# Designing a minibinder for a Bacillaceae transition state regulator

The target is the transcriptional pleiotropic regulator of transition state genes from Bacillaceae.

Target sequence: MKSTGIVRKVDHLGRIVVPKELRRSLNINENDPMEVFVDGEKVILQKYRPAKECLVTGEIDDENKEYAGGIVLSQQGADQLLKELQEALNKQ

Starting binder: MSHLDRLIERSSDNRAVALAILSLLAEPYGKGGGEKLRRKAEEYERKAKTEEEFIEFLDELAREFLPEEIQEPAKKLLRQIIENSQ

Backbone model:
Amino acid sequence: MKSTGIVRKVDHLGRIVVPKELRRSLNINENDPMEVFVDGEKVILQKYRPAKECLVTGEIDDENKEYAGGIVLSQQGADQLLKELQEALNKQ
Amino acid sequence: MSHLDRLIERSSDNRAVALAILSLLAEPYGKGGGEKLRRKAEEYERKAKTEEEFIEFLDELAREFLPEEIQEPAKKLLRQIIENSQ
């Protein structure tokens, strides 16, 4: 764990500013969702990554499936990719 | 091949892509392909020390989970994905 030397106050609405330098280095953009964790006395903020985002189409759906290798595809993305693969294999 | 190219471009791991493609190709033929294949893929991924060992494991998976008529074309495609990684 590395100190940044940066100190910020929590305001009257419970908000704290994520420093600009950290947002740049961690690729955190406006409107990106952040997941909040608690670890002992620490509050940890992590860029929220959609667990079920199709790697081919970008679709986010709880019904997307994980395939071998840890790759997530929607049914539509899987069907389209499978069709392409079958066509490529049949030309051989 | 635009969907395959997109998958390769967006993934950081061509071994993962090769396993996913094999899993996807096996799905229509159904018997044990989902869970059994994932379990074996995880085991082989841990065991493979070299690219050639991983390719040999892919060949074994293709022989076990794919119909005979597509085994050789599939092995060729999977090998190309692995060998063209950088």
């Amino acid at each position: 764990m590395k100190s940044t030397g940066i100190v910020r106050k929590v305001d009257h609405l419970g908000r704290i500013v994520v420093p600009k330098e950290l947002r740049r280095s961690l690729n955190i953009n406006e409107n990106d969702p952040m997941e909040v964790f608690v670890d002992g006395e620490k509050v940890i903020l992590q860029k929220y990554r959609p667990a079920k985002e199709c790697l081919v189409t970008g679709e986010i759906d709880d019904e997307n499936k994980e395939y071998a290798g840890g790759i997530v595809l929607s049914q539509q993305g899987a069907d389209q990719l499978l069709k392409e693969l079958q066509e490529a294999l049949n030309k051989q | 091949m635009s969907h395959l190219d997109r998958l390769i471009e967006r993934s950081s791991d061509n071994r993962a892509v090769a396993l996913a493609i094999l899993s996807l190709l096996a799905e229509p033929y159904g018997k044990g392909g989902g869970e059994k294949l994932r379990r074996k893929a995880e085991e082989y991924e841990r065991k493979a020390k070299t690219e050639e060992e991983f390719i040999e494991f892919l060949d074994e998976l293709a022989r076990e989970f794919l119909p005979e008529e597509i085994q050789e074309p599939a092995k060729k495609l999977l090998r190309q994905i692995i060998e063209n990684s950088q």

Every structure and outcome here comes from computer prediction, with no affinity measured.

## The binder's first helix and far edge

Q: Trial 1 makes the swap H3P at the start of the binder's first helix. What happens?

A: Computed binding goes up, and this becomes the working design. P3 gives up histidine's hydrogen bonds to target Q80 and E84 and its contact with V56, but still rests against Q80 and L81. Binder S2 now hydrogen-bonds to E84, and binder L4 reaches L81. Proline suits a helix's first turn and may settle its neighbors into place.

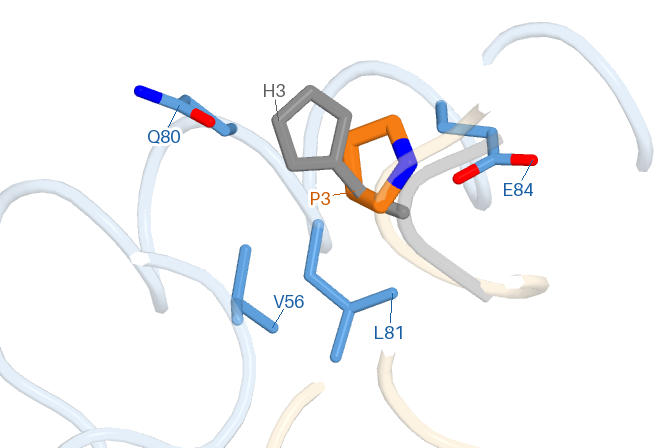
H3P beside target V56, Q80, L81 and E84, with the old side chain gray, the new one orange and target residues blue. Throughout, dashed lines are the polar contacts of just the one model drawn; some don't hold up in repeat predictions, and the text doesn't count them.

Q: How does S2L+L77A fare in trial 2?

A: It underperforms in silico and is dropped. Leucine at binder position 2 touches target E84 but cannot hydrogen-bond to it as serine does. In the fifth helix, shortening L77 to alanine leaves it only grazing target L89 and Q92. Either loss could be responsible.

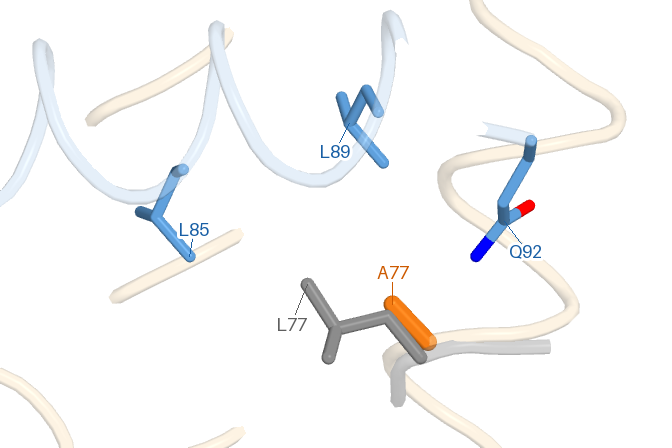
L77A with target L85, L89 and Q92.

## The second helix and its neighbors

Q: What follows from A20K, in the binder's second helix, in trial 3?

A: The swap is predicted to be very harmful, leaving no reliable bound arrangement, and is discarded. A20 sits against target I71 while its backbone hydrogen-bonds to that of target A68. So close an approach probably leaves no place for a long, charged side chain.

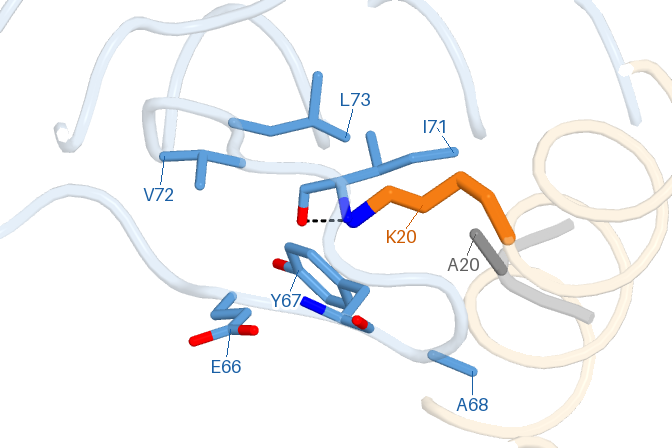
A20K near target Y67, A68, I71 and L73.

Q: Trial 4 combines R10M+I21M+E27N. What is the result?

A: The modelled interaction gets weaker, so the working design stands. Binder M21 adds target L81 to its contact with L85. However, M10 loses arginine's hydrogen bond to the backbone of target L55, and binder N27 loses glutamate's salt bridge to target K65. The extra packing apparently fails to repay these polar losses, though no swap is tested separately.

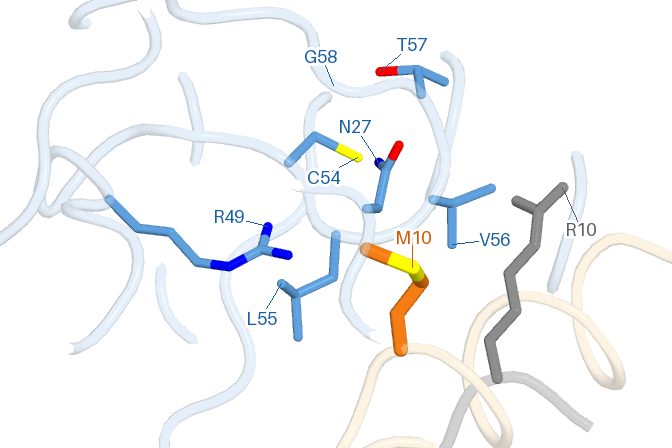
R10M near target C54, L55, V56 and T57.

Q: What does S23K+L24F+E27L do in trial 5?

A: It underperforms badly in silico and is set aside, with no trustworthy complex to inspect. In the working design, binder S23 skims target Y67 and A68, L24 nestles among Y67, A78, L81 and L82, and E27 pairs with K65. The swaps add bulk, remove the partner of K65 and bring a positive charge nearby. Which matters most is unresolved.

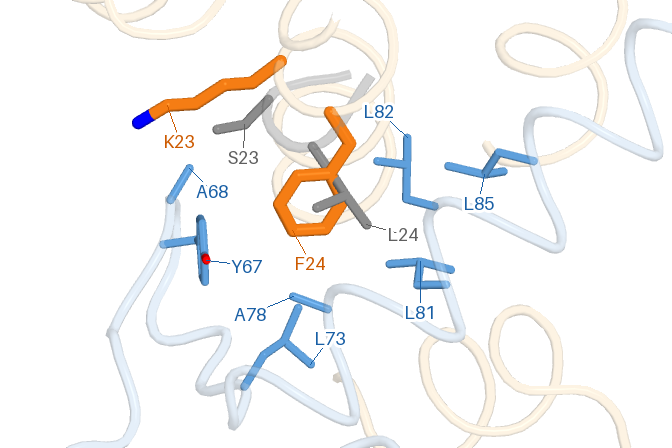
L24F and S23K near target Y67, A68, A78, L81 and L82.

Q: Trial 6 tries P28M in the same helix. What is the effect?

A: It is predicted to be harmless but brings no clear gain, and is not kept. Methionine lies against target L82, as proline does. Elsewhere, binder S23 gains a hydrogen bond to the target A68 backbone, while binder I70 leaves target L89. Position 28 seems to accept quite different shapes.

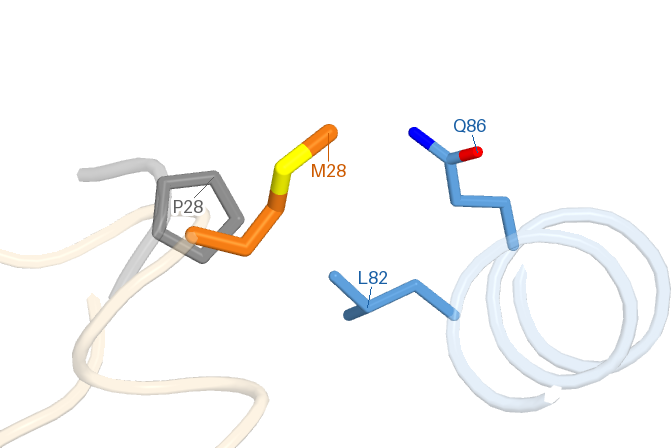
P28M with target L82 and Q86.

Q: How does A20M turn out in trial 7?

A: Computed binding goes down, and alanine stays. Binder M20 keeps the backbone bond to target A68 and extends its packing from I71 to Y67, L73 and L81. But binder P3 comes away from target Q80 and L81, and binder R6 loses its bond to the V56 backbone. The larger side chain may displace the first helix, at a cost that a new salt bridge from binder R10 to target E53 does not cover.

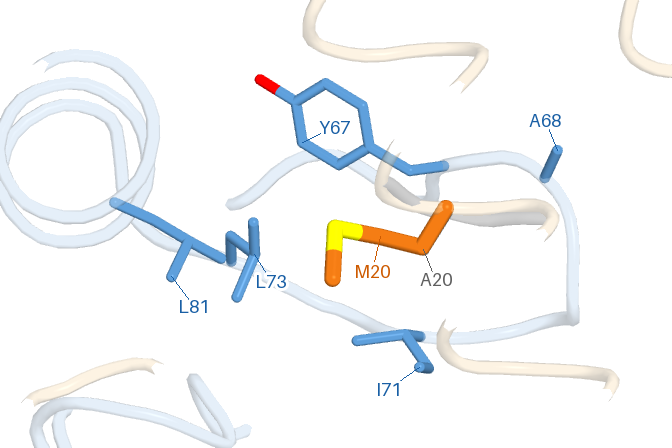
A20M among target Y67, A68, I71, L73 and L81.

Q: In trial 8 the swaps are L19F+L24M+P73V. What comes of them?

A: The modelled interaction gets much weaker, and none is retained. Binder F19 still covers target A68 and G69, V73 still meets target L89 and Q92, and M24 keeps leucine's partners while adding target L73. These contacts do not explain the drop. Poorer shape fit or the loss of proline's rigidity is possible.

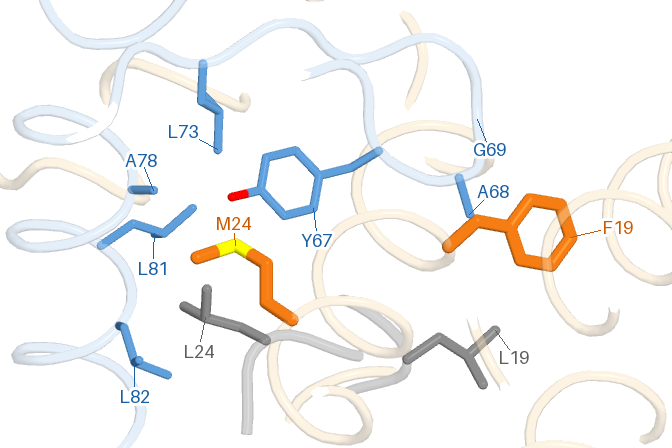
L24M and L19F near target Y67, A68, G69, L73, L81 and L82.

## Along the target's strand and helix

Q: What happens with A16N+P28K+R38K in trial 9?

A: The trio outperforms in silico and becomes the working design. Binder N16 keeps alanine's contacts with target G69 and I71, and K28 still lies on L82. From the third helix, K38 retains packing on target Y67 and A68 and adds a hydrogen bond to the E66 backbone. Binder S23, E27 and Y29 also gain hydrogen bonds, to the target's A68 backbone, Y67 and Q86 respectively. This polar network may explain the gain, but no single swap can be credited.

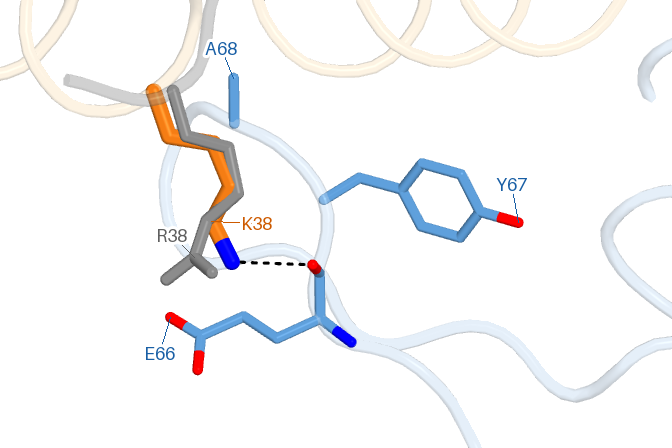
R38K beside target E66, Y67 and A68.

Q: Trial 10 introduces R10L+E27W+P73Y. How does it compare?

A: Computed binding falls steeply, and the swaps are dropped. Binder L10 touches target L55 without bonding to its backbone. W27 leans on target K65 but loses the salt bridge and the hydrogen bond to Y67. Binder Y73 gains contact with target A88 and a bond to the L85 backbone. As in trial 4, removing both R10 and E27 accompanies a decline, suggesting that packing substitutes poorly for their polar bonds.

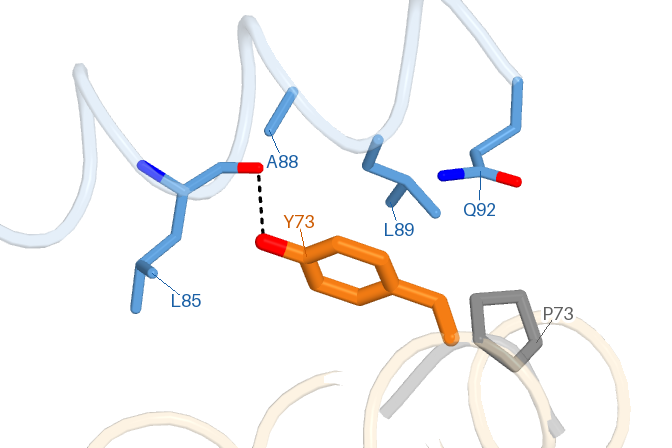
P73Y near target L85, A88, L89 and Q92, with the old binder laid onto the new pose.

Q: What is the outcome of L4K+L19I in trial 11?

A: The pair is predicted to be harmful and is not adopted. Binder K4 keeps a backbone bond to target E84 but leaves L81, and forms no salt bridge despite its charge. I19 touches target A68 and G69 as before, while binder S23 and E27 lose their hydrogen bonds. Lost hydrophobic cover on L81 could matter, as could isoleucine's branching, which suits helices less well.

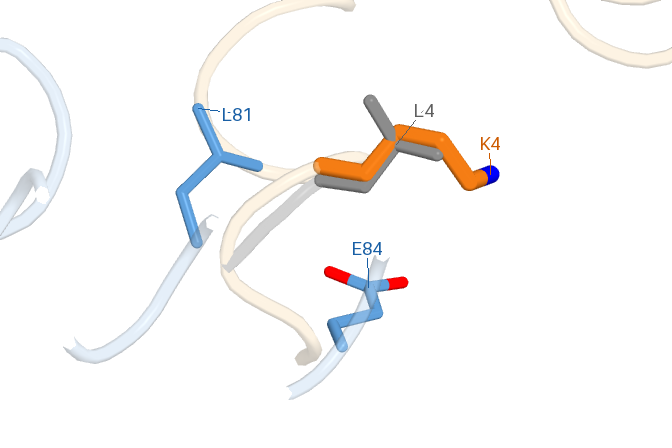
L4K with target L81 and E84.

Q: Trial 12 makes the swap E72A in the binder's fifth helix. What changes?

A: Computed binding stays about level, and the working design is unchanged. Binder E72 only brushes target Q92, and alanine has no lasting contact, so there seems little to lose here.

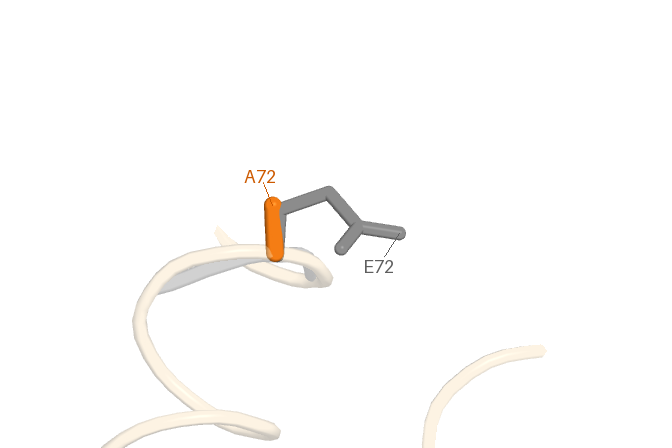
E72A, with no target residue close enough to be drawn.

Q: How does R6E+L24F+K38R perform in trial 13?

A: The modelled interaction weakens, and the swaps are left behind. Binder E6 cannot donate arginine's hydrogen bond to the target V56 backbone. R38 keeps the bond to target E66 but loses packing on Y67 and A68. F24 reaches more of the target's hydrophobic patch, adding L73, A78 and L85, yet the combination suffers. Because a complex is still predicted, phenylalanine alone probably does not explain trial 5.

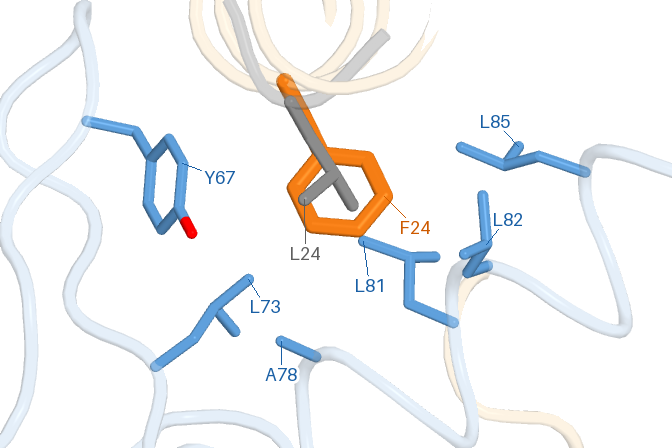
L24F among target Y67, L73, A78, L81, L82 and L85.

Q: What about Y29M+P73E in trial 14?

A: The pair performs about evenly in silico and is not carried forward. Binder M29 trades tyrosine's hydrogen bond to target Q86 for packing on L82, while still touching Q86. E73 meets target L89 and Q92 just as proline does. Neither original side chain looks essential, though opposing effects could cancel.

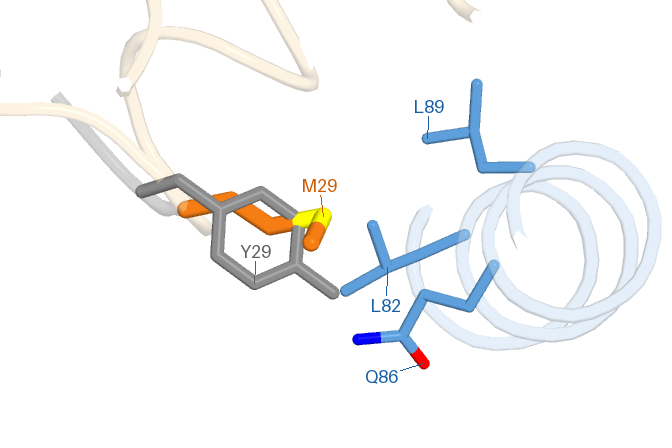
Y29M near target L82, Q86 and L89.

Q: Trial 15 brings together L19R+A20K+E27H. What results?

A: The set is predicted to be severely harmful, yields no dependable complex, and is discarded. It replaces the binder's nonpolar contacts on target A68, G69 and I71 with long, charged side chains and removes the acid facing K65. A20K has a similar effect alone in trial 3, so it may suffice here.

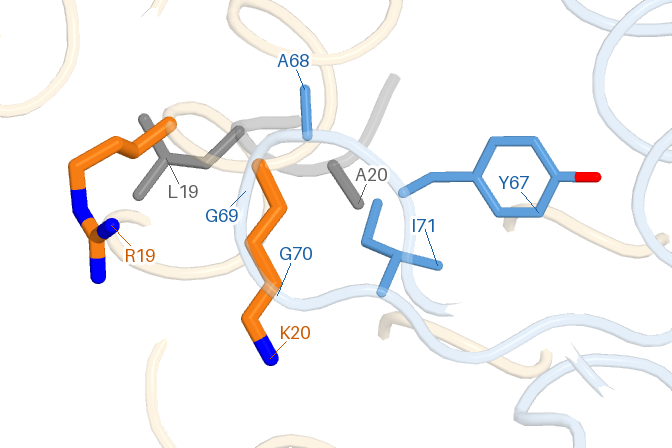
A20K and L19R near target Y67, A68, G69 and I71.

Q: Where does R6N+V17L+Y29E lead in trial 16?

A: Computed binding goes down sharply, so the working design remains. Binder N6 keeps the bond to the target V56 backbone but loses arginine's packing there. L17, like valine, hardly reaches target I71, and E29 preserves the bond to Q86. Binder L7 also leaves target I71, and binder E27 loses its bond to Y67. These modest changes do not readily account for so large a fall.

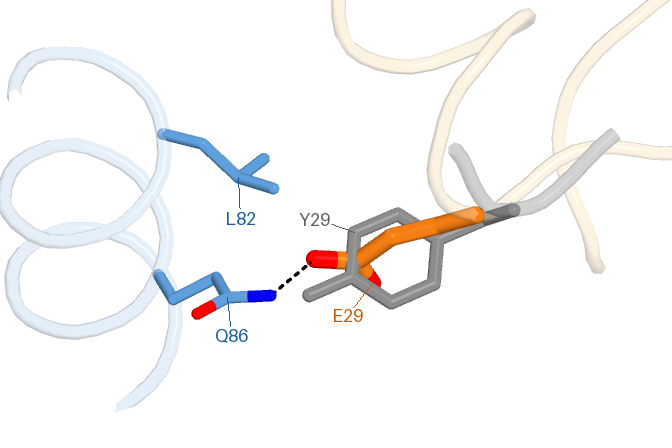
Y29E with target L82 and Q86.

Q: What does M1S+S23H do in trial 17?

A: The modelled interaction gets stronger, and this becomes the working design. Binder position 1 has no stable target contact either way. H23 preserves serine's packing and hydrogen bond at target A68 and adds packing on Y67. Binder K38 gains contact with target E66, while binder E27 loses its bond to Y67. Histidine's ring is the likelier contributor, although it is not tested alone.

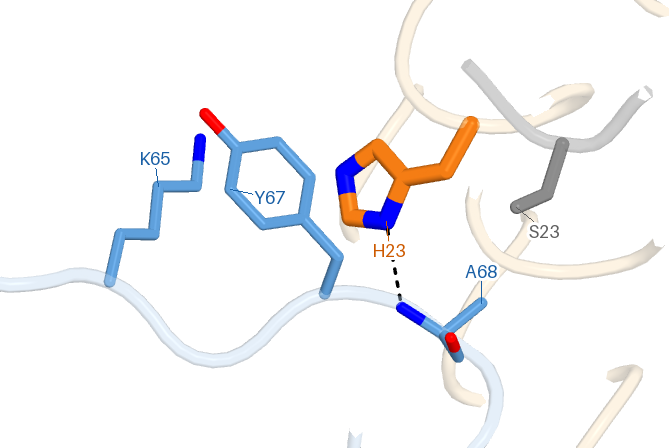
S23H beside target K65, Y67 and A68.

## The whole interface

The best design overall comes from trial 17 and carries M1S+H3P+A16N+S23H+P28K+R38K. It far outperforms the starting binder in silico, with a confidently predicted interface.

Final binder: SSPLDRLIERSSDNRNVALAILHLLAEKYGKGGGEKLKRKAEEYERKAKTEEEFIEFLDELAREFLPEEIQEPAKKLLRQIIENSQ

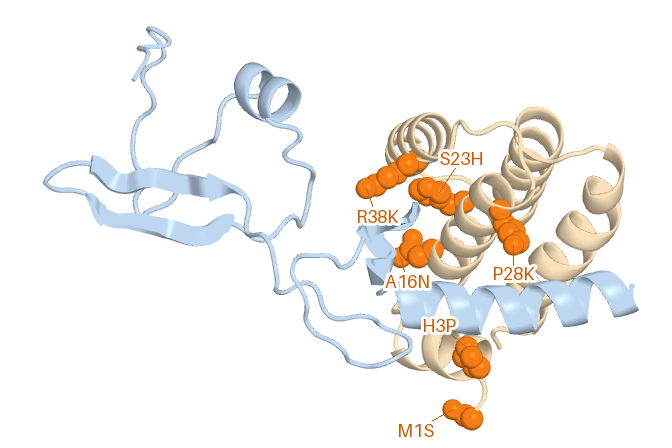
The final complex, with the target pale blue, the binder pale orange and side chains that differ from the start as orange spheres.

The predictions favor a hydrophobic center on the binder's second helix. A small A20 fits against target I71 and bonds backbone to backbone with A68. Binder L19 covers target A68 and G69, while I21, L24 and L25 meet the patch formed by target Y67, L73, A78, L81, L82, L85 and L89. On the first helix, they favor proline at position 3, with S2 bonding to target E84 and L4 covering L81.

Around this center, the favored designs offer hydrogen-bond donors to the target's backbone: R10 to L55, H23 to A68 and K38 to E66. They also keep acidic E27 opposite target K65. These preferences come from grouped swaps and are less certain. Binder positions 28 and 72 look permissive, as perhaps are 29 and 73.

The predictions most clearly disfavor lysine or methionine at binder position 20. They also caution against trading the polar bonds of R10 and E27 for hydrophobic bulk, and against assuming that a side chain fits better because it touches more of the target.